Engineer: The target is the protein with UniProt accession Q9YBD5, with this sequence: MEGEGLLVRKIRSGVVIDHIPPGRAFTMLKALGLLPPRGYRWRIAVVINAESSKLGRKDILKIEGYKPRQRDLEVLGIIAPGATFNVIEDYKVVEKVKLKLPEESQGVLRCPNPTCITRKEREKAVSKMVLVSQDPPAYRCVYCGTTVMGDEIHDLISP

The starting binder is a nanobody (VHH): EVQLVESGGGVVQPGGSLRLSCAASGFWFSIYAMSWVRQAPGKGPEWVSSIYANSGRTIYADSVKGRFTISRDNSKNTLYLQMNSLRPEDTALYYCAKDFWSWGKHDWSSQGTLVTVSS

A model of the two together, with the target as the first chain:
Amino acid sequence: MEGEGLLVRKIRSGVVIDHIPPGRAFTMLKALGLLPPRGYRWRIAVVINAESSKLGRKDILKIEGYKPRQRDLEVLGIIAPGATFNVIEDYKVVEKVKLKLPEESQGVLRCPNPTCITRKEREKAVSKMVLVSQDPPAYRCVYCGTTVMGDEIHDLISP
Amino acid sequence: EVQLVESGGGVVQPGGSLRLSCAASGFWFSIYAMSWVRQAPGKGPEWVSSIYANSGRTIYADSVKGRFTISRDNSKNTLYLQMNSLRPEDTALYYCAKDFWSWGKHDWSSQGTLVTVSS
């Protein structure tokens, strides 16, 4: 059980993502476009390898002032299914969402097969990947049947 | 800002070898997949190889599989392409790209490194 102390100060508004599996906080920042070279325009706190009663260890991400898009929730669910996504308003949690692997991804996860029709510029086929396993996470391309699993999926998130 | 600088190209005879390097800066190299792409004279870009960030798994175009080896050294922020058994059709400008998805359209302008395979 975590104590009552805070590792970083409360934020007035924005997002707090808790129960992130250790080592994935920076993958989340990458997928959200919050790492260099863009620089930052957000006040961000990252807690690495904190103790967690749920996971043993966790990362925590706090992004002040951030208003997530629906695509961001899909992206974060791919990276850290089971993590807790908290929307903060006026220092209070106003919405709490458990992140989940999406059953399908259209336009967000790209197929890694270089000969797939979705990789050809002349074709207008948008990538569509369907979940085929929760543990380990695995997705299969609906067009060519290529399957990817585990943390390799994180490299396939469209910028 | 992201910078990718390729080197190691040159002129070699068929059957020869070259090792290309790509020095990366301006981003957290170790958390990005990386790719090699080439462009032969008068042709569009062709994906050559990629390496996953987390697993280190490598994938190759059929035209180079078994002859080329992609690798990376995260402590030096450097991507490599070992090219063996070179053929005249490997003649191209080679450049590295951040991510798998850089082939075709790029939002950066790099010089690349020229590989010429001729007798």
């Amino acid at each position: 059980m975590e104590g009552e102390g805070l590792l970083v100060r409360k934020i007035r508004s924005g997002v707090v993502i808790d129960h992130i599996p250790p080592g994935r906080a920076f993958t989340m920042l990458k997928a959200l476009g919050l790492l260099p070279p863009r620089g930052y325009r957000w006040r961000i706190a990252v807690v690495i390898n904190a103790e967690s009663s749920k996971l043993g260890r966790k990362d925590i991400l706090k992004i002040e002032g951030y208003k997530p898009r629906q695509r961001d929730l899909e992206v974060l669910g791919i990276i850290a299914p089971g993590a807790t996504f908290n929307v903060i308003e006026d220092y209070k949690v106003v919405e709490k969402v458990k992140l989940k692997l999406p059953e399908e991804s259209q336009g967000v996860l790209r197929c890694p097969n270089p000969t797939c029709i979705t990789r050809k510029e002349r074709e207008k086929a948008v990538s569509k990947m369907v979940l085929v396993s929760q543990d380990p996470p695995a997705y299969r391309c609906v067009y060519c049947g290529t399957t990817v699993m585990g943390d390799e999926i994180h490299d396939l998130i469209s910028p | 800002e992201v910078q990718l600088v390729e080197s190691g190209g040159g002129v070699v005879q068929p059957g020869g070898s070259l090792r290309l390097s790509c020095a990366a800066s301006g981003f957290w190299f170790s958390i990005y997949a990386m790719s090699w792409v080439r462009q032969a004279p008068g042709k569009g870009p062709e994906w050559v190889s990629s390496i996953y960030a987390n697993s280190g798994r490598t994938i190759y175009a059929d035209s180079v599989k078994g002859r080329f080896t992609i690798s990376r050294d995260n402590s030096k922020n450097t991507l490599y392409l070992q090219m063996n058994s070179l053929r005249p059709e490997d003649t191209a400008l080679y450049y590295c790209a951040k991510d798998f998805w850089s082939w075709g359209k790029h939002d950066w302008s790099s010089q690349g490194t020229l590989v010429t395979v001729s007798s």

Where do they meet?

Analyst: Numbering runs sequentially along each chain, with no antibody scheme. The binder's first recognition loop, CDR1, lies against target F26 and K30 on a helix. CDR2 faces an acidic helical stretch containing target D151, E152 and D155. CDR3 reaches target L156, R110 and R119, and the binder's framework residue W47 rests on target P114. All structures and outcomes here are computed, and none is confirmed by experiment.

Engineer: What does W to L at position 28 of the binder do?

Analyst: Predicted affinity is about the same, so the starting design remains the baseline. W28, in CDR1, rests against target F26, while the smaller leucine finds no lasting partner. Binder R57 also stops packing against target E152. Neither contact appears decisive in this setting.

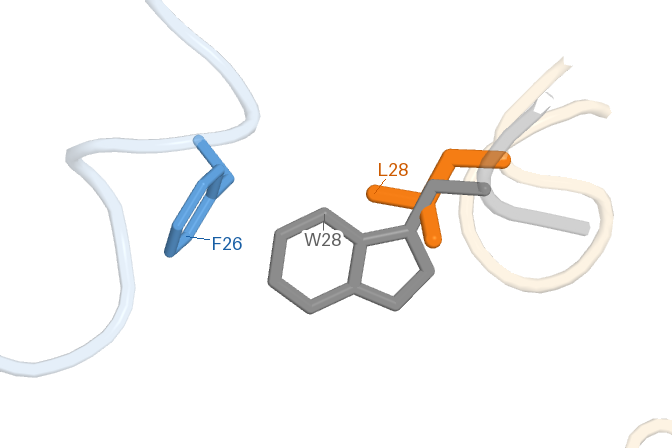
W to L at position 28 is shown with target F26, with the old side chain gray, the new one orange and target residues blue. Throughout, dashed lines are the polar contacts of just the one model drawn; the text follows the consensus of the predictions, so the two can differ.

Engineer: What about G to Q at position 104, in CDR3?

Analyst: The modelled interaction is essentially unchanged, and the baseline stays. Glycine has no regular contact, whereas glutamine hydrogen-bonds to target R110 and the backbone of target R119. Binder Y32 and W101 also gain contacts with target L35 and I157, respectively. However, binder D99 loses its salt bridge to target R110, and binder R57 its packing against target E152, so gains and losses may cancel.

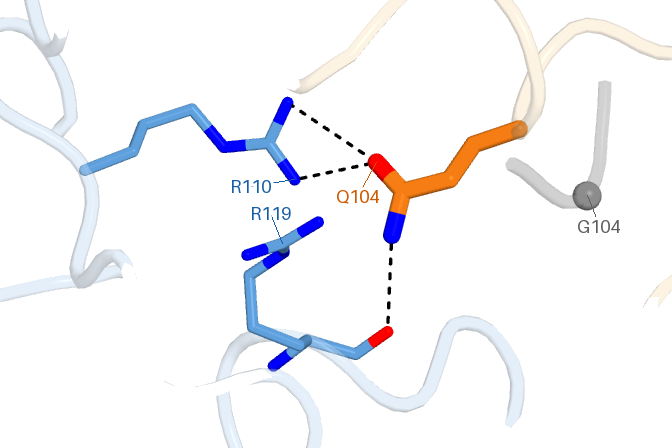
G to Q at position 104 is shown with target R110 and R119.

Engineer: And G to I at position 104?

Analyst: This mutant is level with the baseline in predicted affinity and is not kept. Isoleucine makes no consistent contact, and the binder shifts its pose. Binder D99 changes salt-bridge partner from target R110 to K30, binder I31 meets target F26, and binder S102 hydrogen-bonds to target R119. The rearrangement brings no net benefit.

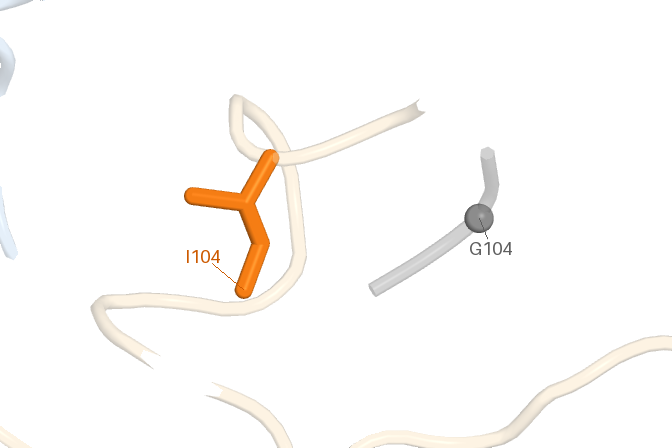
G to I at position 104 is shown with the old binder laid onto the new pose and no target residue near enough to draw.

Engineer: How does G to E at position 104 fare?

Analyst: The modelled interaction gets stronger, and this mutant becomes the baseline. Where glycine had no partner, glutamate forms salt bridges with target R110 and R119. Binder D99 gives up its bridge to R110, and binder W101 gains contact with target P159. Glutamine is similar in size and reaches the same arginines without a gain, which suggests that the negative charge is what counts.

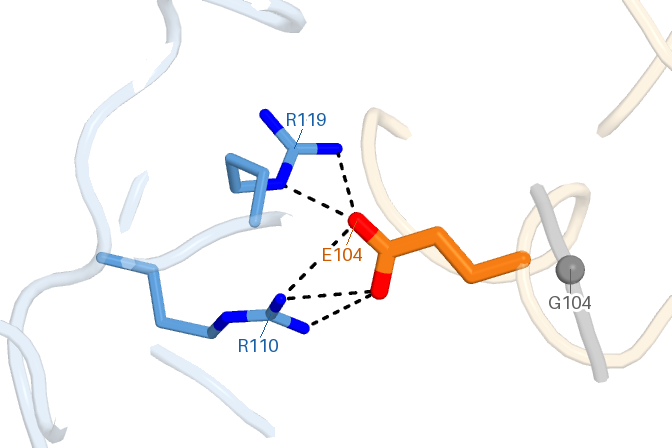
G to E at position 104 is shown with target R110 and R119.

Engineer: Staying in CDR3, what happens with W to V at position 101?

Analyst: Predicted affinity is lower, so tryptophan stays. Its broad ring lies against target R110, L156 and P159, while valine only grazes target R119. The binder's framework gains contacts with target P114 and T115, and binder D99 bridges to R110 again, but packing is lost at target P112, E152 and D155. Valine is probably too small to span the surface that the ring covers.

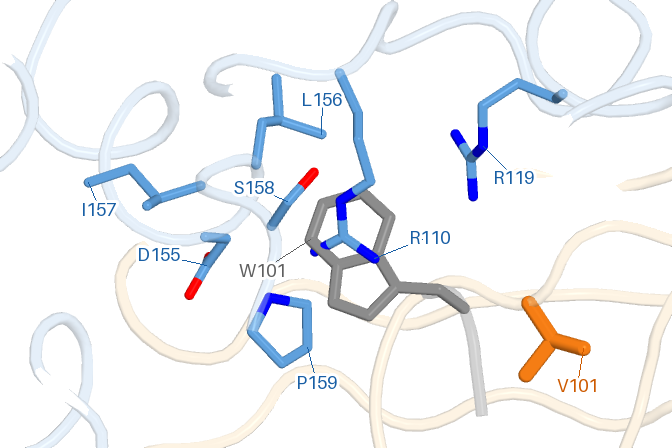
W to V at position 101 is shown with target residues including R110, R119, L156 and P159.

Engineer: What about Y to E at position 32, in CDR1?

Analyst: Predicted affinity is higher, and E32 joins E104 in the baseline. Tyrosine lies against target K30, and glutamate keeps that contact while adding a salt bridge to the lysine. The charge pairing seems to outweigh two losses: binder N54's hydrogen bond to the backbone of target D151, and binder W101's contact with target P159.

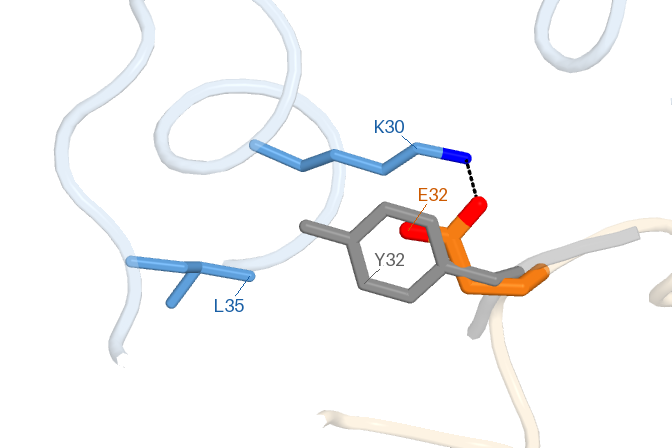
Y to E at position 32 is shown with target K30 and L35.

Engineer: And I to L at position 59, at the far edge of CDR2?

Analyst: It makes little difference to the modelled interaction, so isoleucine stays. I59 only brushes target P112, and leucine has no persistent contact, so there is probably little to lose. Elsewhere, binder W101 gains target R119, while some packing against target L35, E152 and D155 drops away.

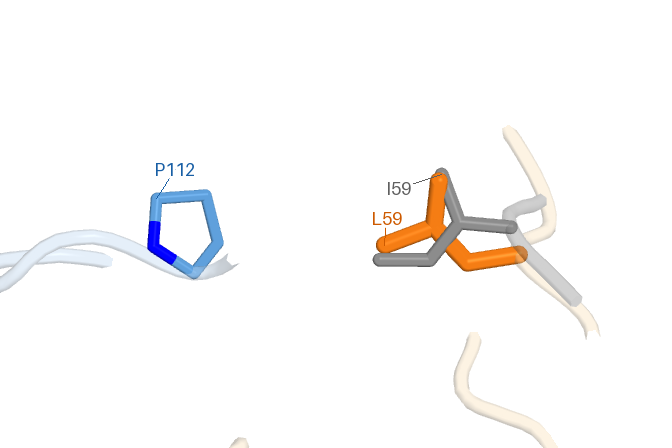
I to L at position 59 is shown with target P112.

Engineer: What does S to Y at position 55, within CDR2, do?

Analyst: Predicted affinity holds about steady, and the baseline is unchanged. Serine touches and hydrogen-bonds to target E152, whereas tyrosine settles on no target residue. Binder W28 and N54 lose their packing against target F26 and D151, while binder W101 gains target R119. The serine's hydrogen bond appears dispensable, though the contacts do not explain why these losses cost so little.

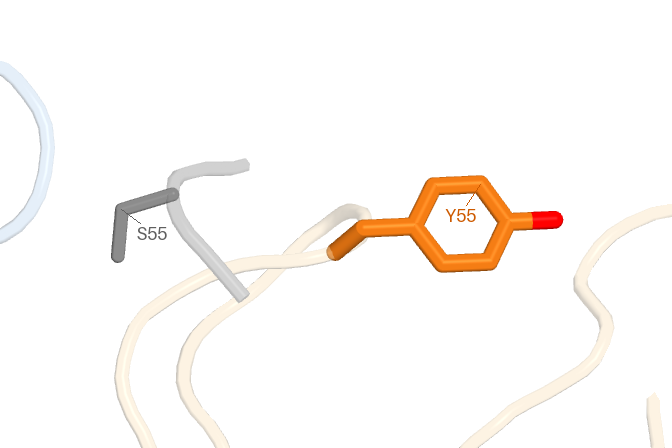
S to Y at position 55 is shown with the old binder laid onto the new pose and no target residue near enough to draw.

Engineer: How about F to Y at position 100, in CDR3?

Analyst: The modelled interaction gets far weaker, and phenylalanine is retained. F100 sits among target P112, D155 and L156, and its backbone hydrogen-bonds to target R119. With tyrosine, the binder cannot be placed reliably, so there are no new contacts to interpret. One possibility is that the site has no room or suitable partner for the added hydroxyl.

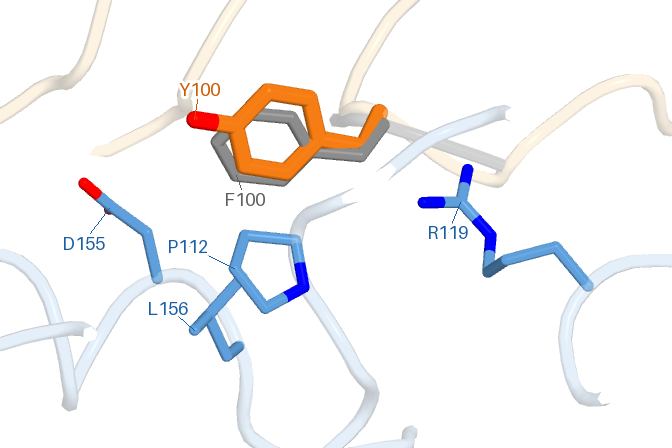
F to Y at position 100 is shown with target P112, R119, D155 and L156.

Engineer: What happens with W to M at position 101?

Analyst: This mutant has lower predicted affinity and is set aside. In the current baseline, tryptophan contacts target R110 and L156. Methionine keeps R110 and reaches R119, but misses L156. Neighbouring binder F100 loses its hold on target R119 and D155, and binder K98 comes near the like charge of target R38. Binder D99 and W103 gain contacts with target R110 and R119, yet a flexible chain seems a poor substitute for the flat ring.

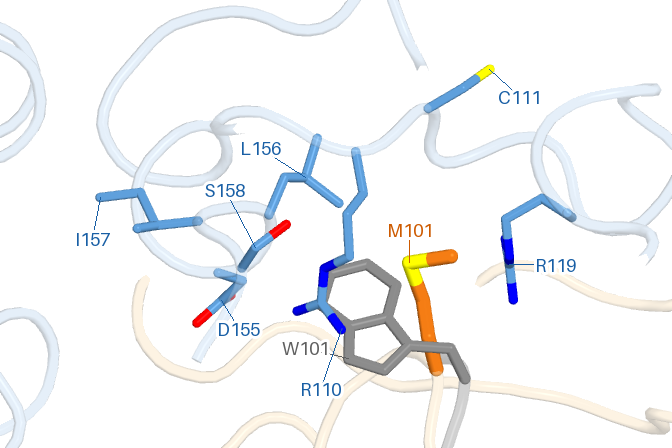
W to M at position 101 is shown with target residues including R110, R119 and L156.

Engineer: And I to M at position 59?

Analyst: The modelled interaction gets slightly stronger, so M59 is carried forward. Methionine settles against target P112, which isoleucine only skims. Binder R57 also trades its packing against target E152 for a hydrogen bond to the backbone of target T147. Since leucine brings no gain here, the longer reach of an unbranched chain may account for the small benefit.

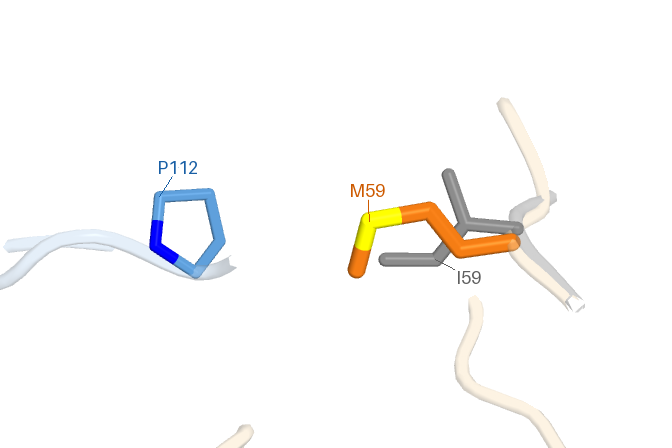
I to M at position 59 is shown with target P112.

Engineer: What about A to S at position 53, in CDR2?

Analyst: The mutation gives higher predicted affinity and enters the baseline. Alanine hydrogen-bonds to target D155 through its backbone. Serine preserves that bond and also engages D155 with its side chain, although binder Y52 loses contact with target V148. A hydroxyl is a good partner for a carboxylate, and serine probably suits this spot because it supplies one with little extra bulk.

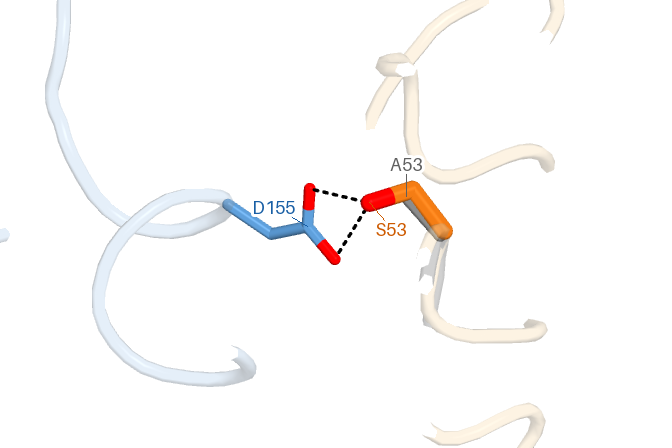
A to S at position 53 is shown with target D155.

Engineer: How does E to W at position 104 fare?

Analyst: Predicted affinity is much lower, so glutamate stays. The salt bridges to target R110 and R119 disappear, and tryptophan leans against target E121 instead. New contacts from binder Y52 to target P112 and from binder W101 to target D155 do not compensate. Together with the glutamine and isoleucine mutants, this points to a preference for negative charge over bulk.

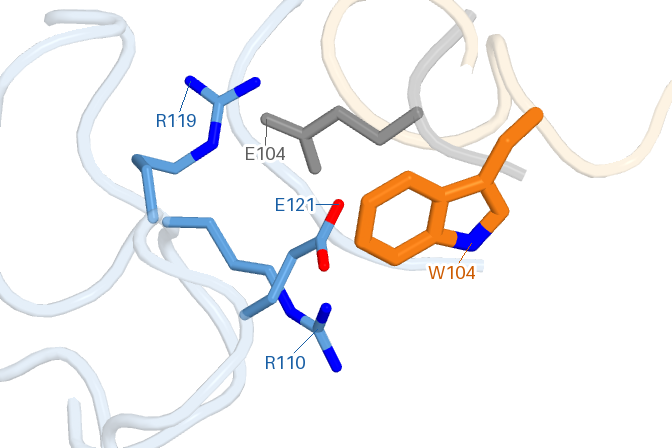
E to W at position 104 is shown with target R110, R119 and E121.

Engineer: And S to F at position 53?

Analyst: The modelled interaction gets much weaker, and the baseline keeps serine. Phenylalanine retains the backbone hydrogen bond and lies against target H154 and D155, but cannot make serine's side-chain bond. Binder A33 loses contact with D155, even as binder N54 gains a hydrogen bond to it and some packing appears elsewhere. The missing hydroxyl probably contributes, and the large ring may also crowd the site.

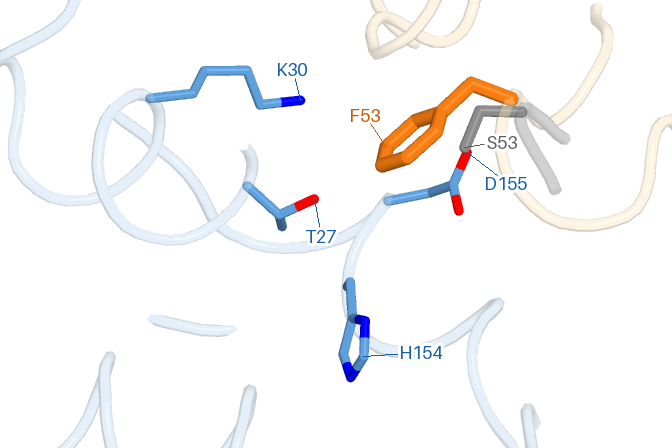
S to F at position 53 is shown with target T27, K30, H154 and D155.

Engineer: What does W to R at position 101 do?

Analyst: Predicted affinity is far lower, and the mutation is not kept. Tryptophan covers target R110, R119 and L156, whereas arginine makes only glancing contact with the two target arginines. Binder W28, M59 and F100 also lose packing, which new polar contacts elsewhere do not offset. All three replacements at 101 lose L156, and this one probably adds repulsion between positive charges.

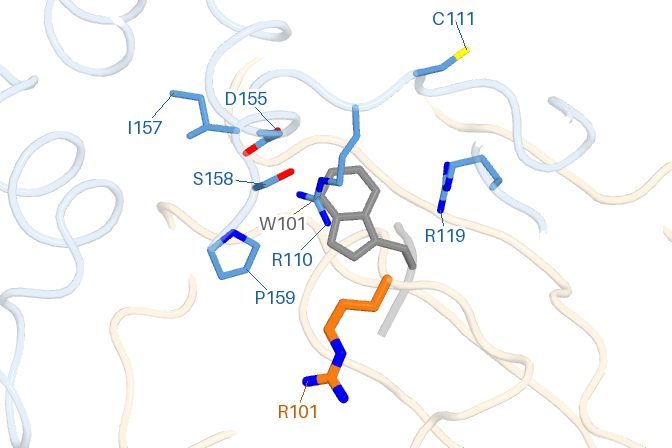
W to R at position 101 is shown with target residues including R110, R119 and D155.

Engineer: Which design ranks highest overall?

Analyst: It combines Y to E at position 32, A to S at position 53, I to M at position 59 and G to E at position 104. Its modelled interaction is far stronger than that of the starting design, and its interface is predicted with confidence. Its sequence is: EVQLVESGGGVVQPGGSLRLSCAASGFWFSIEAMSWVRQAPGKGPEWVSSIYSNSGRTMYADSVKGRFTISRDNSKNTLYLQMNSLRPEDTALYYCAKDFWSWEKHDWSSQGTLVTVSS

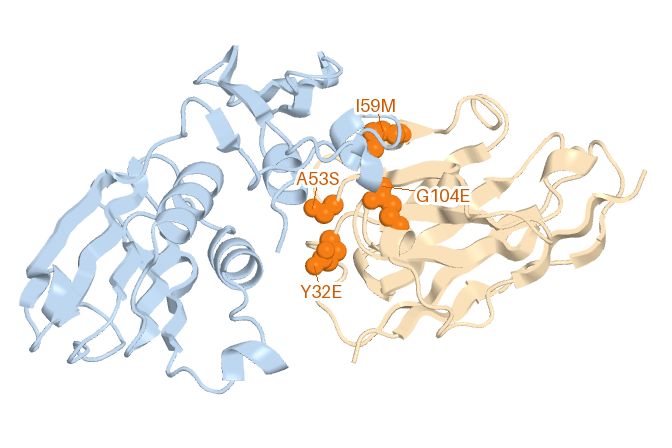
The whole final complex is shown with the target pale blue, the binder pale orange and the side chains that differ from the start as orange spheres.

Engineer: So what does this target want from a binder?

Analyst: The predictions favor acidic side chains facing its basic residues: glutamate at binder position 104 for target R110 and R119, and glutamate at 32 for target K30. They also favor an aromatic pair in CDR3, with F100 against target P112, D155 and L156, and W101 across target L156 and the two arginines. Position 53 does best with serine, a small hydrogen-bond donor for target D155, and methionine at 59 adds a little against target P112. Binder positions 28 and 55 each tolerate the one substitution tried.

The changes to avoid, on these predictions, are an added hydroxyl on F100, a smaller or positively charged replacement for W101, and a bulky aromatic at 53 or 104.